# Fitting a nanobody to an acyl carrier protein

An acidic helical surface with exposed hydrophobic side chains poses a mixed problem: a binder must cover the nonpolar patch while accommodating the polar groups around it. The target here, acyl carrier protein from the Bacteroidota/Chlorobiota group, offered such a site. All structures and binding outcomes below were computed by a predictive model, not measured.

Target sequence: MKEKIIGIMAEVFEMPINEFPTEITQGNIENWDSLKHLNLIVELEDAFDKSFEPEEIGEMTSMDKIIEMIEK

Starting nanobody, numbered sequentially along its chain: QVQLQESGGGLVQAGGSLRLSCAASGYTISTFDFAWYRQAPGKEREFVAAITYDGSTYYADSVKGRFTISRDNAKNTVYLQMNSLKPEDTAVYYCAAVRGYSGGFPVYWGQGTQVTVSS

Here is the predicted structure of the unmutated complex.
Amino acid sequence: MKEKIIGIMAEVFEMPINEFPTEITQGNIENWDSLKHLNLIVELEDAFDKSFEPEEIGEMTSMDKIIEMIEK
Amino acid sequence: QVQLQESGGGLVQAGGSLRLSCAASGYTISTFDFAWYRQAPGKEREFVAAITYDGSTYYADSVKGRFTISRDNAKNTVYLQMNSLKPEDTAVYYCAAVRGYSGGFPVYWGQGTQVTVSS
């Protein structure tokens, strides 16, 4: 699961996977802005066949929260 | 709480034009970024165009030169002008709003408007 999410993030953020920080959070990835977040959510919903509520989307700003919302 | 309603979809011949509108209510749009996405039957949603709160615009390669996104903050509305339409543009078009300020970027979606381009 985590490897699939990182692959999606690399594509959306236009970053090489080897440039990702150890702790993947919005605070640790500078180009994670509002439009990148929207694109990330769309790709995650499509890849995992999910539909997230707006409040859930607002909290999905770390790897741990993303995994939590996908597995719920 | 932002509520979005798309309009302006319909049936059009290839080579024709349509203008989609996304009317926002419940909040003023001046601090929001907006995007259009589309989803054809049996396909995933794809990005079409975006406009930031300060007016910068972004387009998918497949629509560059044909589509123009704009916003009118006084009317609380975002537009997508679609020219030189192709059958491949057939999809449900969705408007999305995201707060351009920190705090997790909640996202709000409209209900979609059908665009059908016949050959």

Initially, the binder's CDR1 and CDR2 covered target Leu35, its framework met target Leu38, Asn39, Val42 and nearby carboxylates, and CDR3 reached target His37 and Ile57. Each variant was compared with its parent, the best design so far.

## CDR3 near target His37 and Ile57

R99F with F105S scored far below the parent. Binder Arg99 had only grazed target Ser34, whereas Phe105 had rested against target Gln26, Asp33, Ser34 and His37. The variant could not be placed reliably, so losing the ring was only a possible cause.

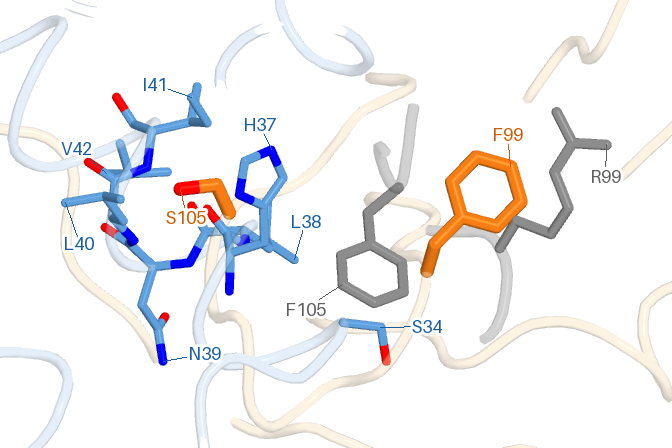
F105S and R99F are overlaid on the parent's pose near target Ser34, His37 and Leu38, with old side chains gray, new ones orange and target residues blue. Dashes in these pictures mark polar contacts in a single prediction; the discussion ignores those that don't recur across predictions.

G104V with V107F was predicted to impair binding severely. Binder Gly104 had skimmed the target, and Val107 had sat against target Leu38 and Ile57. No dependable pose emerged; both edits added bulk, which may have crowded the loop.

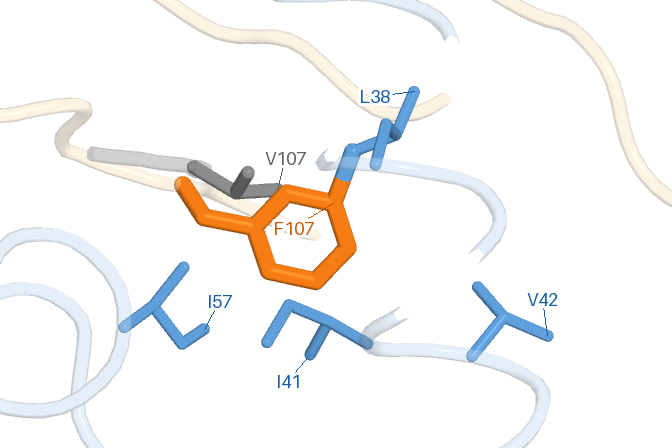
V107F appears with target Leu38, Ile41, Val42 and Ile57.

G104R with F105L was predicted to be strongly deleterious. The binder exchanged a flexible glycine for a long cation, and the flat ring on target His37 for a branched chain. The binding geometry became uncertain, and neither edit could be blamed alone.

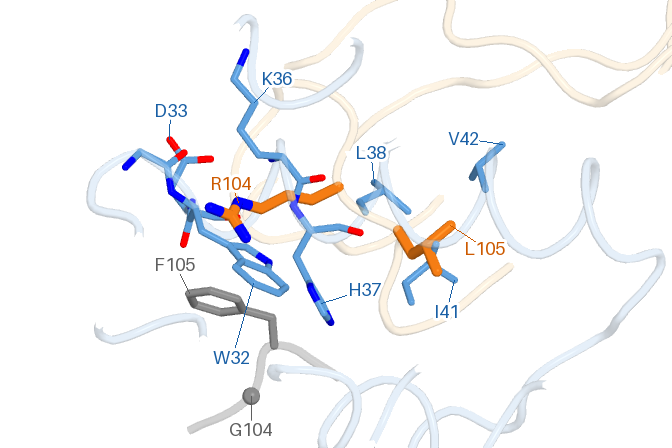
F105L and G104R are overlaid on the parent's pose near target Trp32, Asp33 and His37.

F105I with V107L also scored far below the parent. Both binder positions, previously against target His37 and Ile57 respectively, stayed hydrophobic, yet no convincing complex resulted. Shape apparently mattered as well as hydrophobicity.

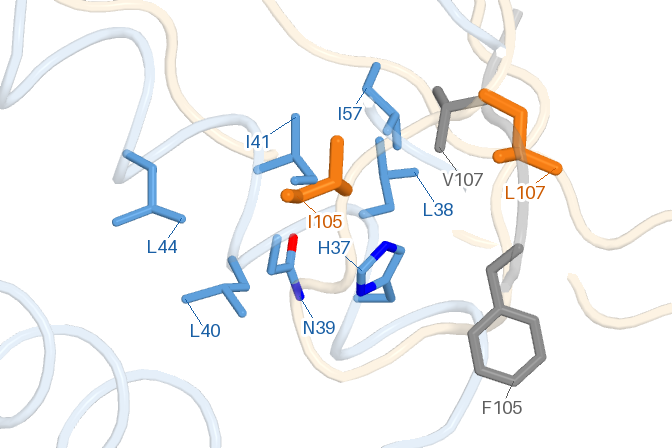
F105I and V107L are overlaid on the parent's pose near target His37, Leu38 and Ile57.

## The loop between target Gln26 and Gly58

G100D with G104R was predicted to improve binding, and both edits were carried forward. Binder Asp100, like the glycine, only brushed target Ser34, while Arg104 settled against target Gly58. Binder Val98 gained contact with target Leu38, and Phe105 reached target Trp32 and formed a backbone hydrogen bond with Gly58. Replacing two glycines may have steadied the loop.

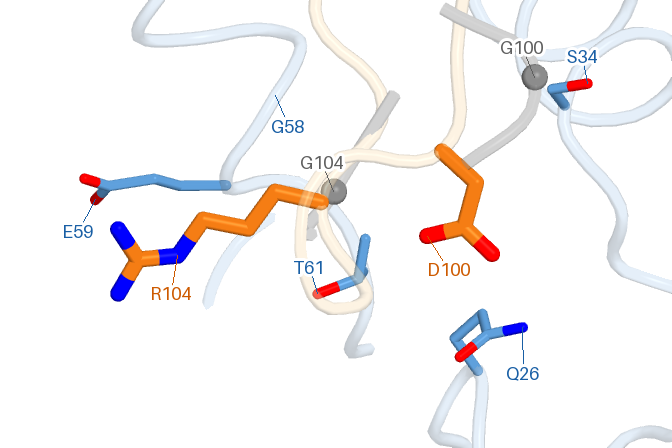
G104R and G100D appear with target Gln26, Ser34 and Gly58.

F105S with P106L scored far below this new parent. Binder Ser105 retained only target His37 among the ring's partners and lost the backbone bond. Leu106 scarcely reached target Gly58, where proline had rested, and binder Tyr108 left target Pro54. The thinner packing plausibly explained the decline.

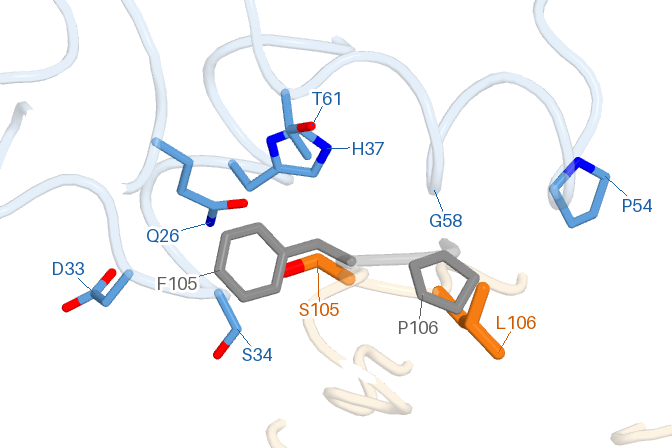
F105S and P106L appear with target His37, Pro54 and Gly58.

Y101E with P106K was predicted to be strongly beneficial, and this variant became the parent. Neither new residue held a steady target contact, although Pro106 had touched target Gly58. Instead, hydrogen bonds appeared from binder Asp100 to target Gln26, from the binder's Gly103 backbone to target Thr61, and from binder Tyr37 to the target's Asn39 backbone. Binder Arg104, Val107 and Tyr108 each lost some packing, suggesting that the loop had resettled to favor polar contacts.

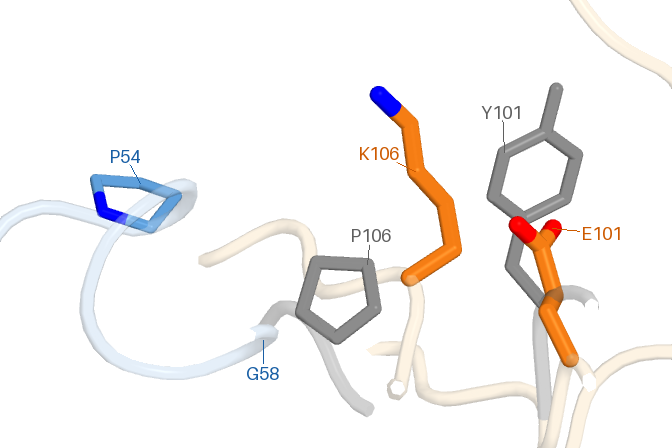
P106K and Y101E appear with target Pro54 and Gly58.

## Around target Ser34 and Leu35

Y58H with K106D was predicted to impair binding greatly. Binder Tyr58 had covered target Leu35, which the smaller, more polar histidine hardly reached. Binder position 106 still lacked a steady partner, though a negative charge may have suited this acidic target poorly. The newly gained hydrogen bonds disappeared.

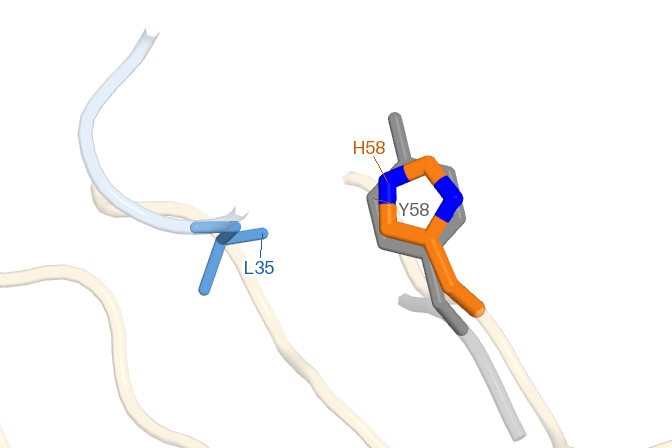
Y58H appears beside target Leu35.

D100L with E101N scored far below the parent. Binder Leu100 kept the backbone bond to target Ser34 but could only lean on target Gln26, whose amide had hydrogen-bonded to aspartate. Asn101, like glutamate, had no steady partner, and binder Gly103 lost its bond to target Thr61.

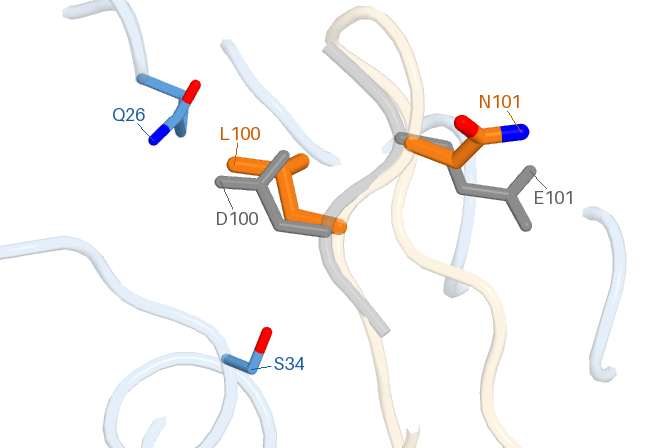
D100L and E101N appear with target Gln26 and Ser34.

D100S with F105E was predicted to be highly deleterious. Binder Ser100 lost the bond to target Gln26. Glu105 hydrogen-bonded to target Gln26 and Ser34 but gave up the ring's contacts with Trp32, Asp33 and Thr61. New polar bonds apparently could not offset these losses.

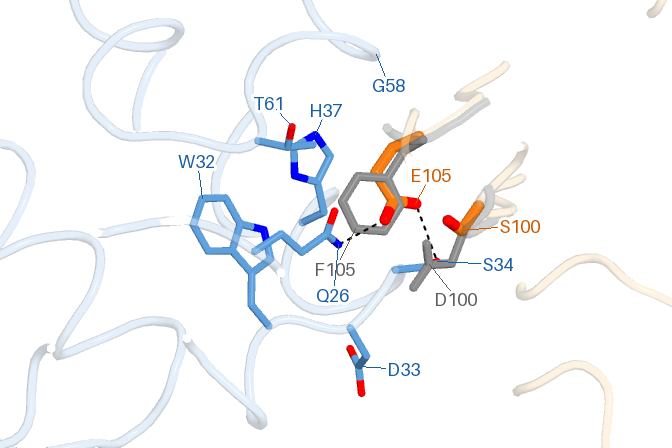
F105E and D100S appear with target Gln26, Trp32, Ser34 and His37.

V98L with R104S scored far below the parent. Binder Leu98 met target Ser34 and Leu38 as valine had, and Ser104 remained peripheral. However, binder Asp33 and Ala96 lost their packing against target Leu35 and Leu38 respectively, perhaps because the larger leucine displaced its neighbors.

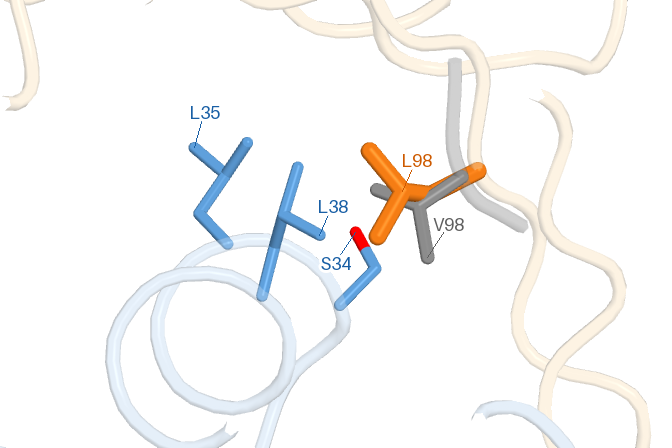
V98L appears with target Ser34, Leu35 and Leu38.

For D100I with F105M, binding was predicted to be severely impaired. Isoleucine could not reproduce aspartate's hydrogen bond to target Gln26, and flexible methionine lacked the flat face that had met target His37. Without a trustworthy pose, these explanations remained tentative.

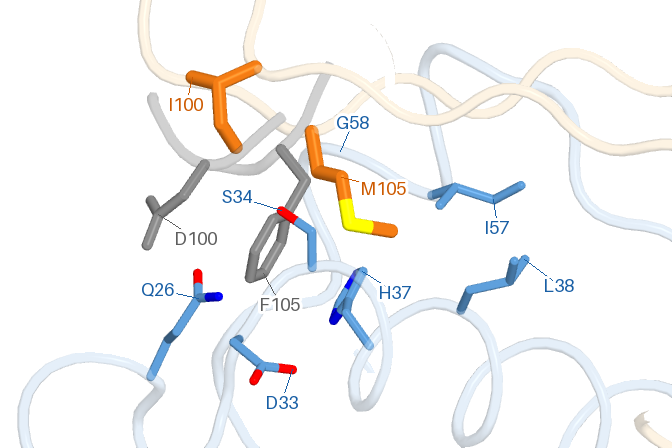
F105M and D100I appear with target Gln26, Ser34 and His37.

D54G with D100L scored below the parent. Binder position 54 had no steady target contact before or after. Leu100 again replaced the hydrogen bond to target Gln26 with packing, and the bond to target Thr61 vanished. The repetition pointed toward leucine without isolating it.

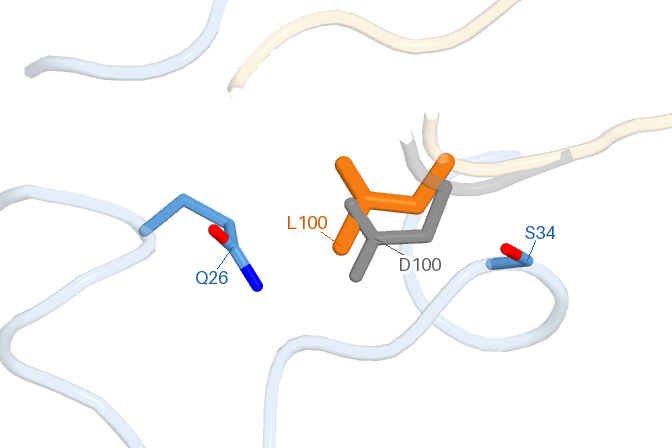
D100L appears with target Gln26 and Ser34.

## The rim from target Glu55 to Thr61

D100R with V107I was predicted to be deleterious. Binder Arg100 still hydrogen-bonded to target Gln26, and Ile107 extended valine's contact with target Ile57 to Leu38 and Ile41. Yet backbone-mediated bonds to target Ser34, Asn39, Gly58 and Thr61 were lost, suggesting that the extra bulk had shifted the binder.

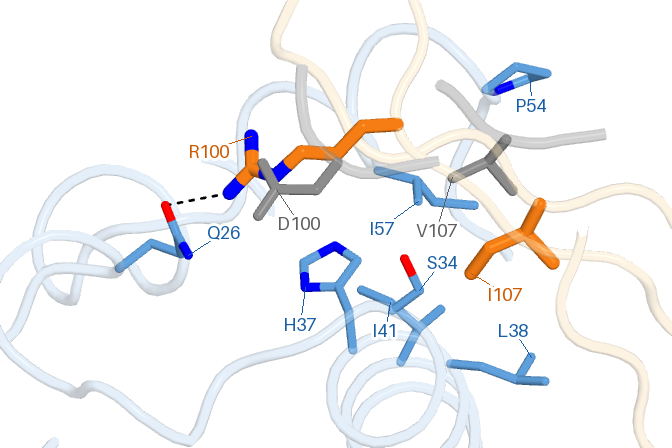
V107I and D100R appear with target Gln26, Leu38, Ile41 and Ile57.

R99K with R104H scored far below the parent. Binder position 99 still only grazed target Ser34. Arg104 had lain loosely near target Glu55 and Glu59, where a mostly neutral histidine would probably offer less attraction. Hydrogen bonds to target Gln26, Thr61 and the Asn39 backbone also disappeared.

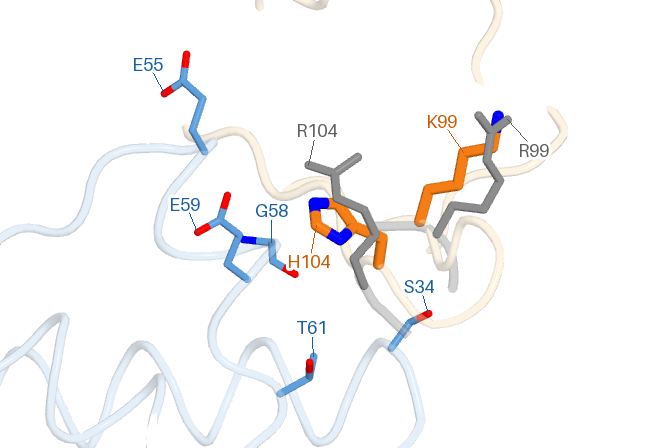
R104H and R99K appear with target Ser34, Glu55 and Glu59.

D100E with R104K was predicted to impair binding. Both charges were preserved, but the binder's longer Glu100 lost the bonds to target Gln26 and Ser34. Lys104 moved against target Gly58, which lost its backbone bond to binder Phe105. Charge alone seemed insufficient.

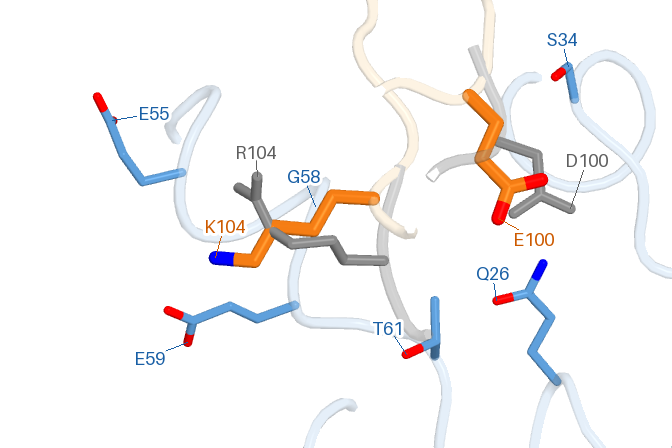
R104K and D100E appear with target Gln26, Ser34 and Gly58.

F34N with R104P was predicted to be strongly deleterious. Binder Phe34 had only brushed target Leu35, and asparagine made no steady contact. Pro104 pressed against target Gly58 and Glu59, while the bond to target Thr61 was lost. Proline may have distorted the loop, or asparagine may have disturbed the binder's core.

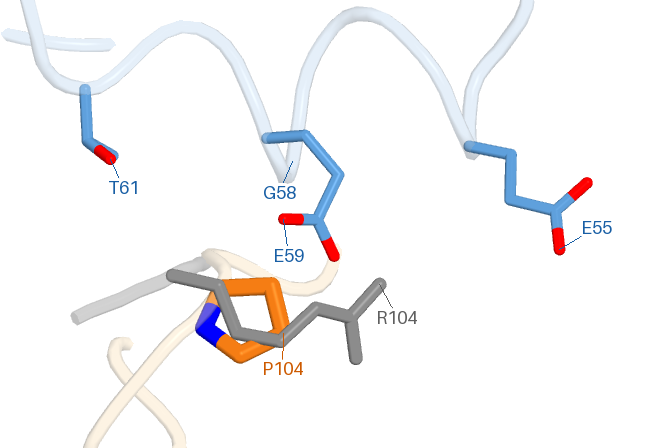
R104P appears with target Glu55, Gly58, Glu59 and Thr61.

## The interface as a whole

The best design carried G100D, Y101E, G104R and P106K. It scored far above the start, with a confidently predicted interface.

Final sequence: QVQLQESGGGLVQAGGSLRLSCAASGYTISTFDFAWYRQAPGKEREFVAAITYDGSTYYADSVKGRFTISRDNAKNTVYLQMNSLKPEDTAVYYCAAVRDESGRFKVYWGQGTQVTVSS

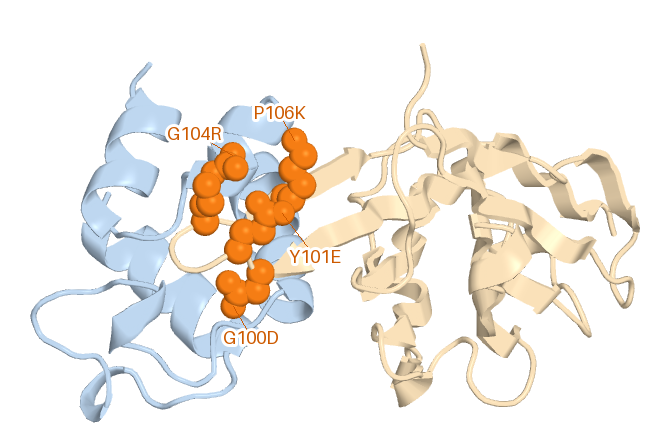
The final complex shows the target in pale blue, the binder in pale orange and side chains changed from the start as orange spheres.

The predictions favored a closely fitted hydrophobic center: binder Phe105 across target Trp32, Ser34 and His37, compact Val98 and Val107 against target Leu38 and Ile57, and aromatic Tyr58 on target Leu35. Binder Tyr37, Arg45 and Trp109 covered target Val42, with Arg45 also pairing with target Glu45, but these were never varied.

Around that center, they favored the binder's short, acidic Asp100 bonding to target Gln26, Arg104 near the acidic rim, and the Glu101 and Lys106 pair, which seemed to act indirectly. They disfavored variants that replaced the Phe105 ring, enlarged the valines or broke the loop's backbone bonds to target Gly58 and Thr61. Because every variant carried paired edits, each single-residue preference remained an inference.